# Substitutions in a minibinder against a Pseudomonadota plasmid stabilization protein

Target, a plasmid stabilization protein from Pseudomonadota: MPAQADFLKFYESALEQDPTYALNIVEALEAAISRLLEFPRLGSPVGASGHRKWRMKKAPFLMIYAVEDDGLHILRVYHERQDWGLPE

Starting minibinder: MSENRLLFDLAVRALRRLAVRSEALPRERRRLPRGPVEVIAARFTFPDGTRRFAFRLEPLDPDGPPPPGAGVAIVFLGDYETARRAFLRRFPPQ

Computed backbone of the complex, before any changes:
């Protein structure tokens, strides 16, 4: 639950303090879902479970999902920390 | 609000941009090892006649643990019963 709690906590805080930024988060997530519905294997494989991750370009979030014969299974979203080694 | 509901709502919005029709489907209850849930579903019909189904799980026990993962899926199979069975395969009953 830590990753899920971190995302929801972050999103709810954004709604209260910066509604425009909260809308950007929603738009980024919706765009990611739309993209993965068209091209499900764009995300990188992660772990041993056959799960994939998709890094959003306009917001600091990762989506964890699985591609199955029957469709797209959305598993979780979590916030990327800025200290993950990105240049300035 | 739960992450399942948020992700489901966003998936529904994404599907509605392309679908010509969307319909809520009857809710049903299911017992999972982690507790009882409600299965919430919607059907989307697209211009080419194809269908997709969005599913999510909603826990009925507010004090119980959440379902494994987000419990949200978009299933591409053509009829509701087949799509429902495919979704629930990830969540075997108690």
């Amino acid at each position: 639950m830590p990753a899920q709690a971190d995302f929801l906590k972050f999103y709810e805080s954004a709604l209260e303090q910066d509604p425009t930024y909260a809308l950007n988060i929603v738009e980024a997530l919706e765009a990611a879902i739309s993209r993965l519905l068209e091209f499900p294997r764009l995300g990188s494989p992660v772990g041993a479970s056959g799960h994939r991750k998709w890094r959003m370009k306009k917001a600091p979030f990762l989506m964890i999902y699985a591609v199955e014969d029957d469709g797209l299974h959305i598993l979780r979203v979590y916030h990327e920390r800025q200290d993950w080694g990105l240049p300035e | 609000m739960s992450e399942n509901r948020l992700l489901f709502d966003l998936a529904v919005r994404a599907l509605r941009r392309l679908a010509v029709r969307s319909e809520a489907l009857p809710r049903e209850r299911r017992r999972l090892p982690r507790g009882p849930v409600e299965v919430i579903a919607a059907r989307f019909t697209f211009p080419d006649g194809t269908r997709r189904f969005a599913f999510r799980l909603e826990p009925l026990d507010p004090d119980g643990p959440p379902p494994p993962g987000a419990g949200v899926a978009i299933v591409f199979l053509g009829d509701y019963e087949t799509a429902r069975r495919a979704f629930l395969r990830r969540f075997p009953p108690q």

All structures and binding outcomes here are computer predictions, not measurements.

## E3→D + A14→V + A86→Q

E3→D + A14→V + A86→Q is predicted to diminish binding sharply, so the starting sequence remains the working design, the one each candidate modifies and is compared with. Binder E3, in helix 1, originally packs against target Q4, F7 and L8 and hydrogen-bonds to the V77 backbone; the shorter aspartate only grazes Q4. In a different pose, binder position 14 trades target S34 for Y11, L15, P19, A22 and L23, while position 86 loses target D70.

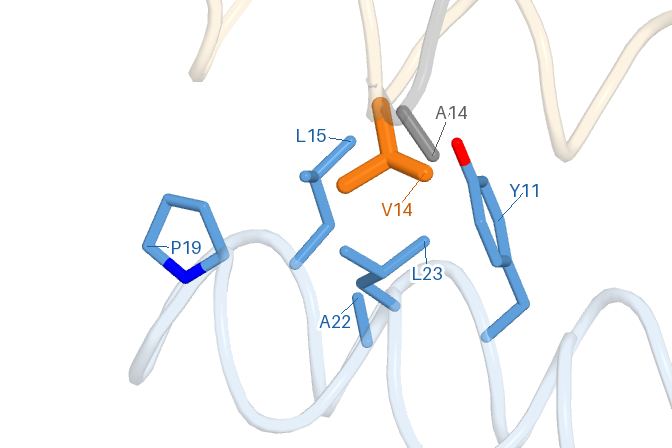
A14→V with the old binder overlaid on the new pose: old side chain gray, new orange, and target Y11, L15, P19, A22 and L23 blue. In every panel, a dashed line is a polar contact in that particular model; the discussion ignores those that don't recur across predictions.

## A14→Y + P66→F + F76→H

With A14→Y + P66→F + F76→H, predicted affinity falls steeply and no reliable pose emerges. Tyrosine may crowd target S34, where alanine fits. Binder loop residue F76 normally packs against target L37 and G71, whereas P66 has no stable contact. No single substitution can be blamed.

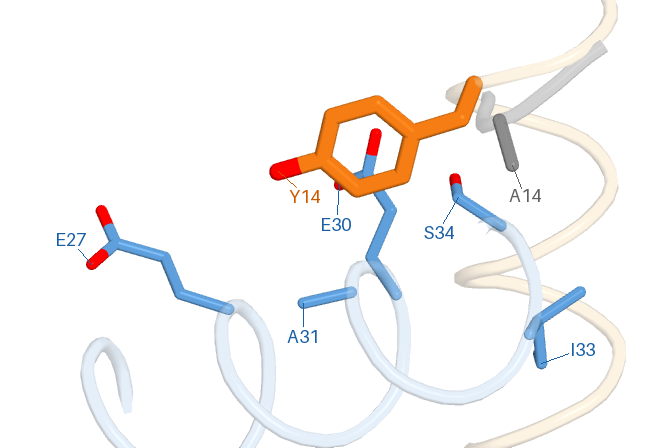
A14→Y overlaid on the earlier pose, near target E30, I33 and S34.

## R17→F + V75→R + A86→P

R17→F + V75→R + A86→P is a much poorer predicted binder, with no dependable placement. Phenylalanine cannot reproduce binder R17's salt bridge to target E30. Binder V75 and A86 both rest against target D70 beforehand, and proline may also disturb helix 2.

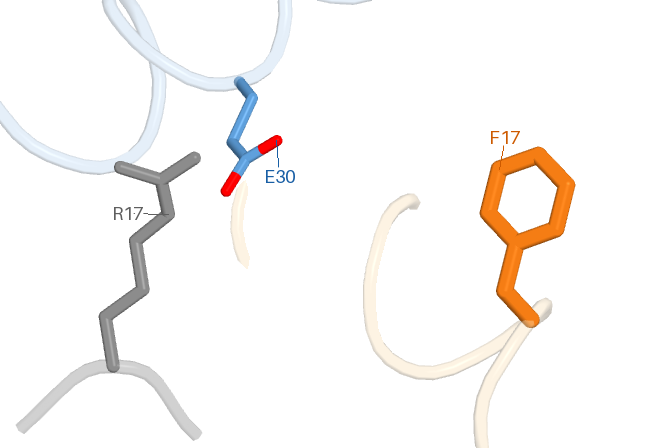
R17→F overlaid on the earlier pose, beside target E30.

## A11→Q + R52→Y + A70→N

A11→Q + R52→Y + A70→N comes out far behind in the prediction, and its pose is uncertain. In the working design, A11 grazes target I33, R52 grazes target L37, and A70 packs against target L75. Larger polar groups at the alanine sites may suit those hydrophobic neighbors poorly.

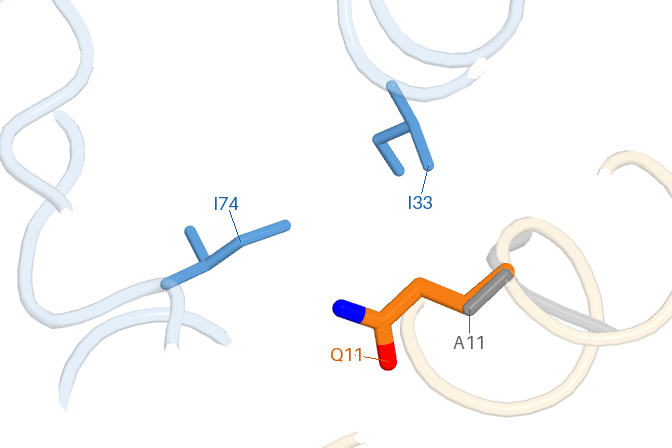
A11→Q with target I33 and I74.

## L10→I + E23→D + F76→H

L10→I + E23→D + F76→H scores far below the working design, without a credible pose. Binder L10 packs against target L29, and isoleucine's branch near the backbone could alter that fit. Binder E23 has no lasting contact, and F76→H again accompanies other changes, leaving its effect unresolved.

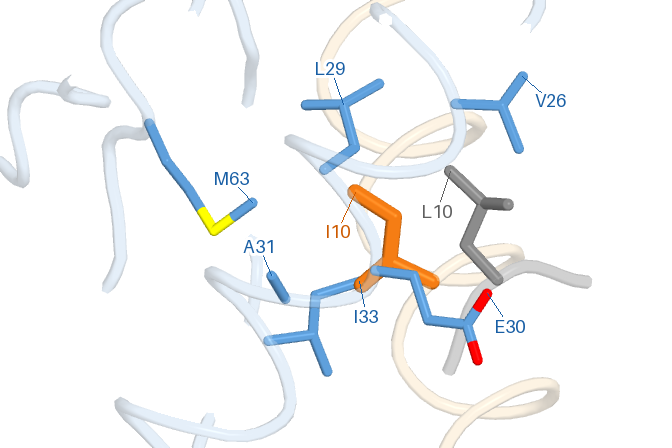
L10→I overlaid on the earlier pose, near target V26, L29, E30 and I33.

## F53→Y

F53→Y is predicted to boost binding and enters the working design. Neither aromatic side chain, in binder strand 4, makes steady contact with the target. Elsewhere, binder R89 gains a salt bridge to target D70, which suggests an indirect effect, although the contacts do not show how the added hydroxyl would produce it.

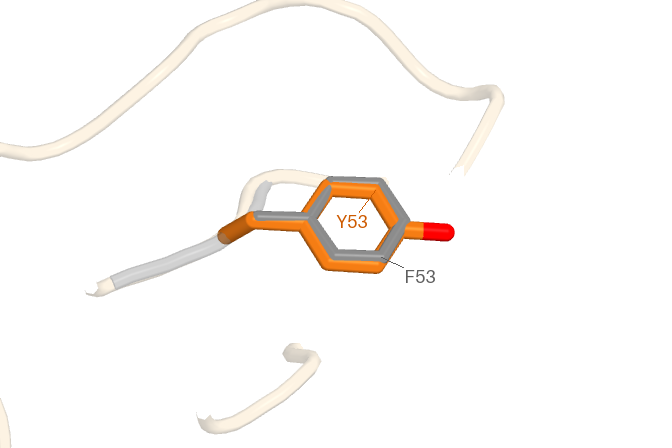
F53→Y, with no target residue close enough to draw.

## S2→M

Predicted affinity drops markedly with S2→M, which is discarded. Serine, just ahead of helix 1, brushes target L8; methionine keeps no regular contact. The pose shifts, separating binder E3 from target F7 and the V77 backbone, and binder L7 from V77. This peripheral position may help seat the start of the helix.

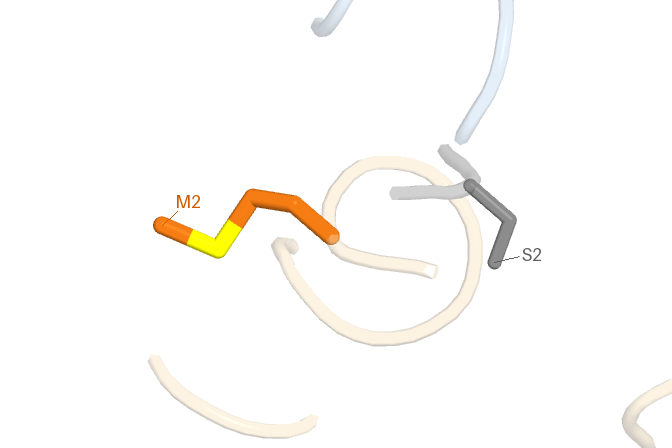
S2→M with the old binder overlaid on the new pose and no target residue close enough to draw.

## V75→A

V75→A is a poorer predicted binder and is not kept. Valine in binder strand 5 packs against target D70, while alanine only skims D70 and G71. Binder F76 gains contact with target L72, apparently without making up for the lost packing or for valine's greater preference for strands.

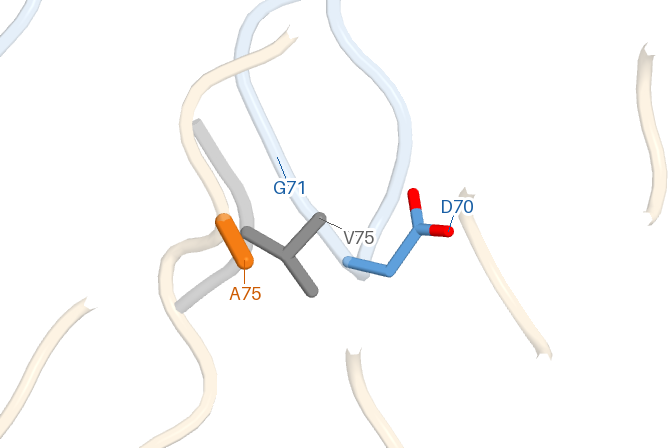
V75→A with target D70 and G71.

## R17→V

R17→V is predicted to diminish binding greatly, leaving no trustworthy pose. The binder's arginine reaches from helix 1 to form a salt bridge with target E30. Short, uncharged valine cannot do so, and it is also less favorable in a helix.

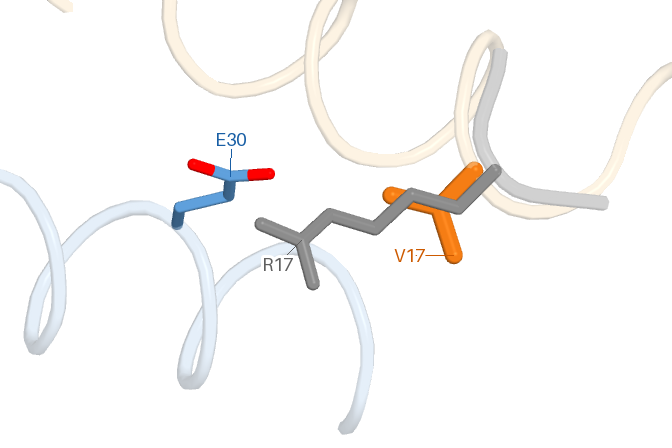
R17→V overlaid on the earlier pose, beside target E30.

## L10→Y

L10→Y scores well below the working design. Leucine packs against target V26 and L29. In a different pose, tyrosine meets target F7, L8 and Y11 and makes a backbone hydrogen bond with Y11. The original hydrophobic site probably suits leucine's shape better than a large, hydroxyl-bearing ring.

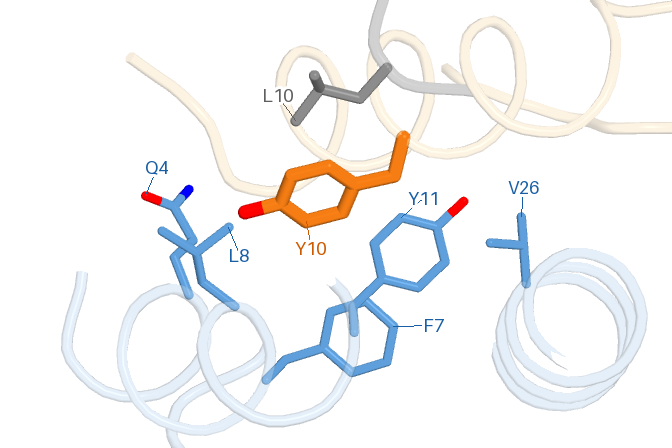
L10→Y with the old binder overlaid on the new pose, showing target F7, L8, Y11 and V26.

## R13→H

With R13→H, predicted affinity falls a long way. Binder R13 both packs against target E30 and forms a salt bridge with it; histidine instead lies against target L15 in another pose. Being shorter and mostly neutral, histidine is probably a poor partner for the glutamate.

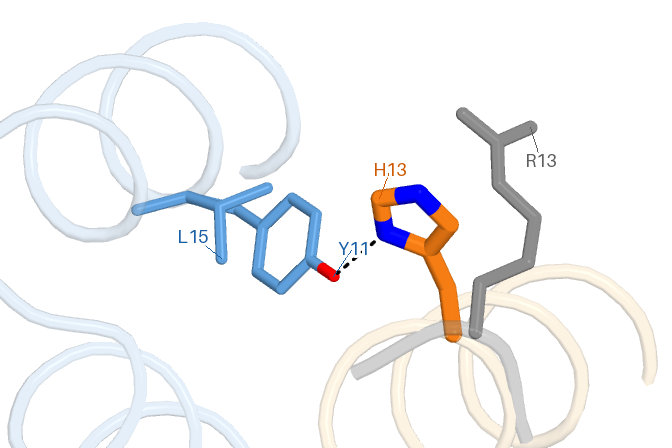
R13→H with the old binder overlaid on the new pose, showing target Y11 and L15.

## I74→M

I74→M lands far behind in the prediction. The isoleucine, in binder strand 5, packs against target L37 and pairs backbone to backbone with target L72. Methionine has neither contact, touching target E30 in a changed pose. A compact, branched side chain may be what holds this strand in register.

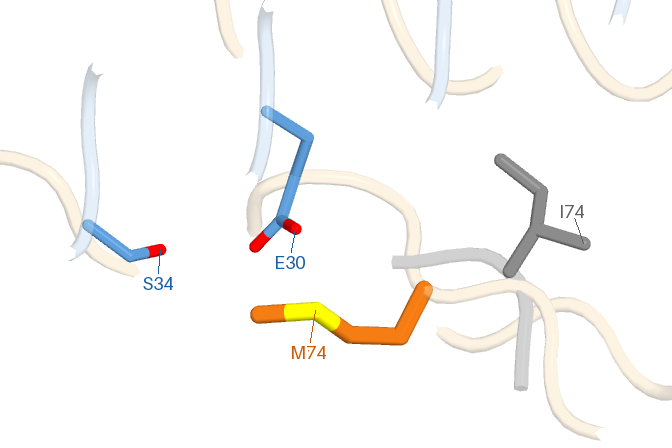
I74→M with the old binder overlaid on the new pose, showing target E30 and S34.

## R13→S + R52→F + I74→F

R13→S + R52→F + I74→F is a far poorer predicted binder that cannot be placed with confidence. Serine cannot form the salt bridge to target E30, and phenylalanines replace binder I74, which packs against target L37, and R52, which only brushes it. Lost charge and crowding are both plausible causes.

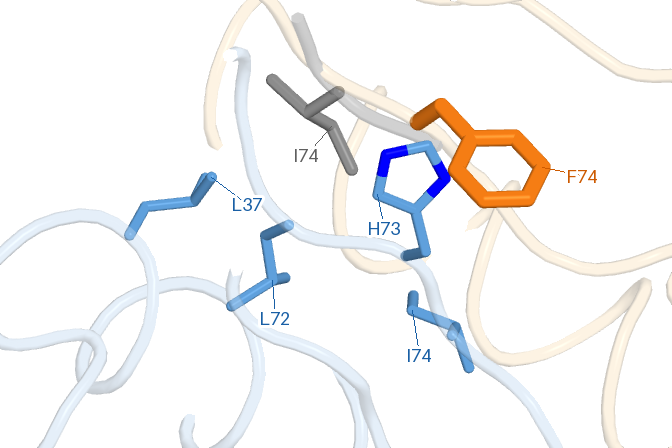
I74→F overlaid on the earlier pose, near target L37, L72, H73 and I74.

## E3→R + L15→F + L77→T

E3→R + L15→F + L77→T is predicted to diminish binding severely, and no convincing pose results. The charge reverses at binder position 3, where glutamate contacts target F7 and the V77 backbone, close to the positive target R76. Binder L15 and L77, which pack against target L37 and D70 respectively, change shape at the same time.

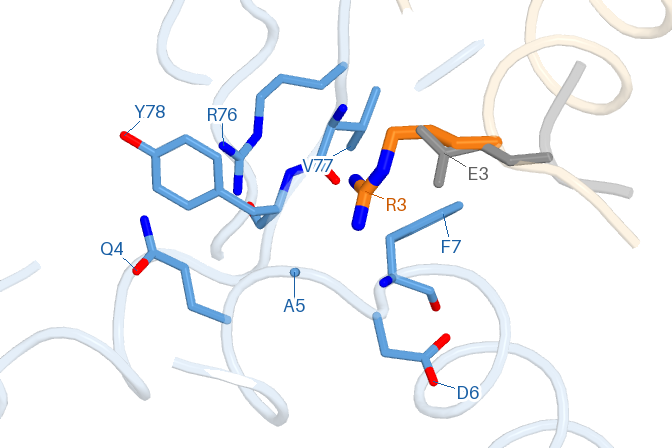
E3→R overlaid on the earlier pose, near target F7, R76 and V77.

## R13→S + L77→Y + R89→M

Predicted affinity declines heavily with R13→S + L77→Y + R89→M. Binder position 13 exchanges its salt bridge to target E30 for a hydrogen bond to target Y11 in a different pose. Target D70 loses both the packing of binder L77 and the salt bridge from R89, and neither replacement finds a stable partner.

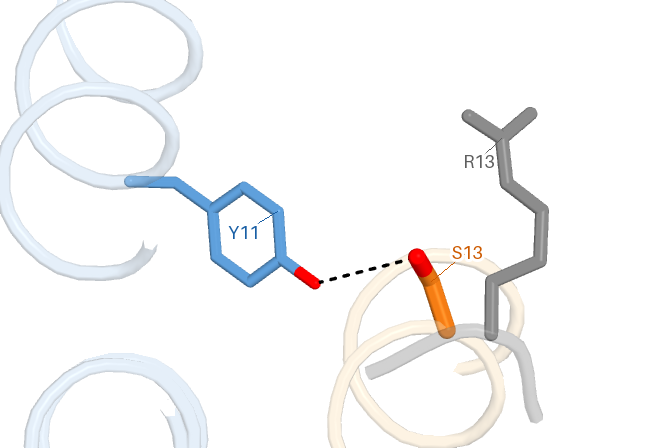
R13→S with the old binder overlaid on the new pose, showing target Y11.

## A73→L

A73→L scores far below the working design. Alanine in strand 5 sits against target H73, but leucine makes no consistent contact. Binder E3, V72 and L77 also lose their packing against target F7, I74 and D70 respectively, suggesting that the paired strands leave little room here.

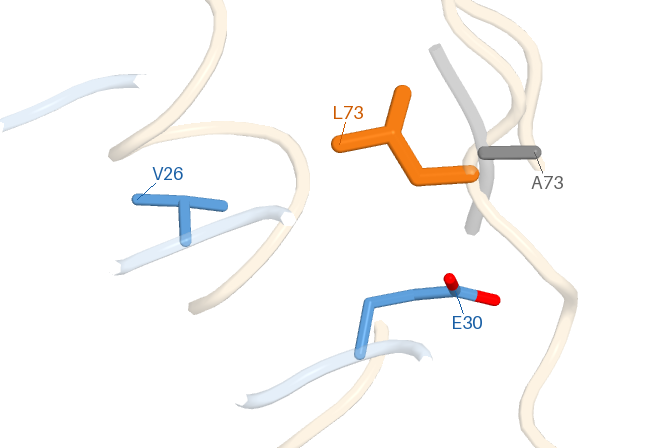
A73→L with the old binder overlaid on the new pose, showing target V26 and E30.

## L7→Q + R17→K + A86→I

L7→Q + R17→K + A86→I trails by a wide margin in the prediction, with no reliable pose. Polar glutamine replaces a leucine that packs against target V77, and isoleucine adds bulk where alanine meets target D70. Lysine keeps the charge that pairs with target E30, but its adequacy cannot be judged from this combination.

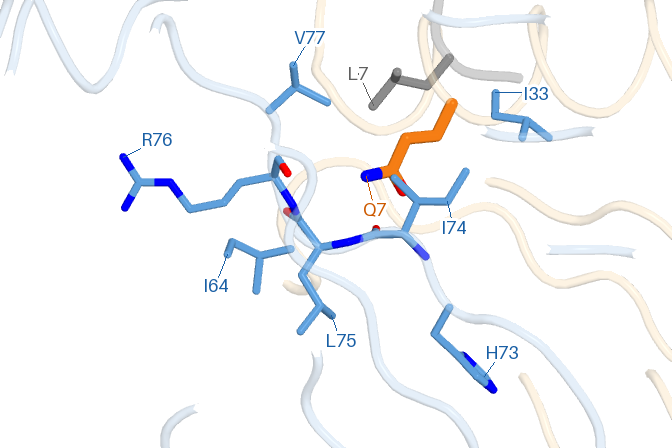
L7→Q overlaid on the earlier pose, near target I74, L75, R76 and V77.

## G64→R + F76→T + F87→Y

G64→R + F76→T + F87→Y comes out ahead in the prediction, and all three substitutions are kept. Binder T76 preserves the backbone hydrogen bond to target D70 but gives up phenylalanine's packing against target G71. Positions 64, in a loop, and 87, in helix 2, lack steady target contacts before and after. Binder V72 loses its packing against target I74, and R89 its salt bridge to target D70. These contacts do not explain the gain, and no substitution can be credited alone.

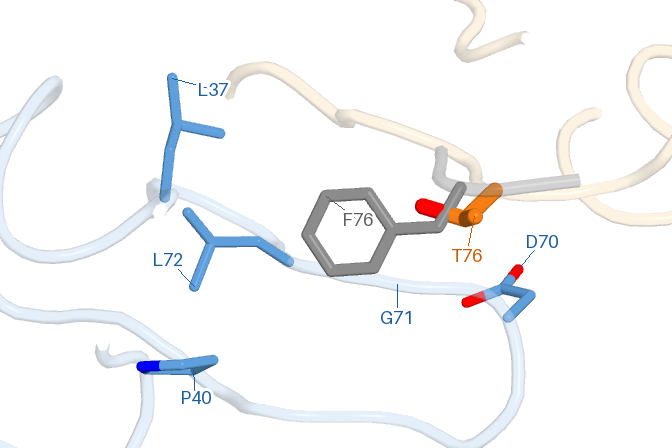
F76→T with target L37, D70, G71 and L72.

## Final design and the target's preferences

The best design carries F53→Y + G64→R + F76→T + F87→Y. It is a much better predicted binder than the start, with a confidently modelled interface.

Final sequence: MSENRLLFDLAVRALRRLAVRSEALPRERRRLPRGPVEVIAARFTFPDGTRRYAFRLEPLDPDRPPPPGAGVAIVTLGDYETARRAYLRRFPPQ

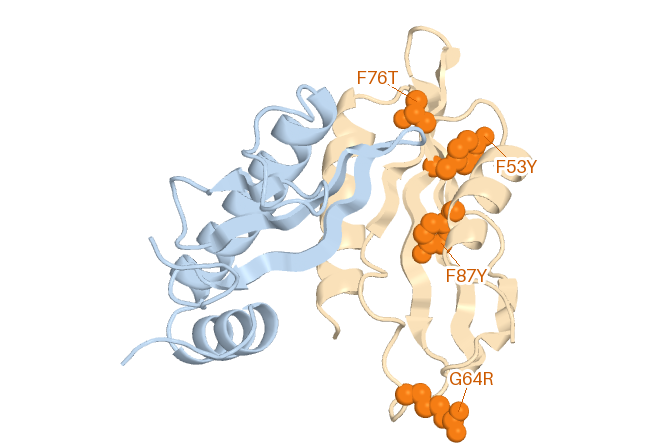
The final complex, with the target pale blue, the binder pale orange and the substituted side chains as orange spheres.

Along binder helix 1, the predictions favor glutamate at position 3, which finally contacts target F7, forms a salt bridge with R76 and hydrogen-bonds to the V77 backbone. Leucines at 6, 7, 10 and 15 cover target F7 and Y11, V77, V26 and L29, and L37 respectively, while a small A14 meets target S34. Arginine is favored at 13, opposite target E30, and also at 17, although that second salt bridge is absent from the final model.

Around strand 5, the predictions favor backbone pairing of binder V72, I74 and T76 with target I74, L72 and D70 respectively. The preferred side chains are small at 73 and branched and hydrophobic at 74 and 75; position 76 need not be aromatic. From helix 2, binder R90 packs against target H73 and forms a salt bridge with D70.

The predictions argue against added bulk at binder positions 2, 10 and 73, methionine at 74, trimming V75, and removing the positive charges facing target E30. Both favorable candidates add a tyrosine with no steady target contact, so positions outside the interface also merit attention.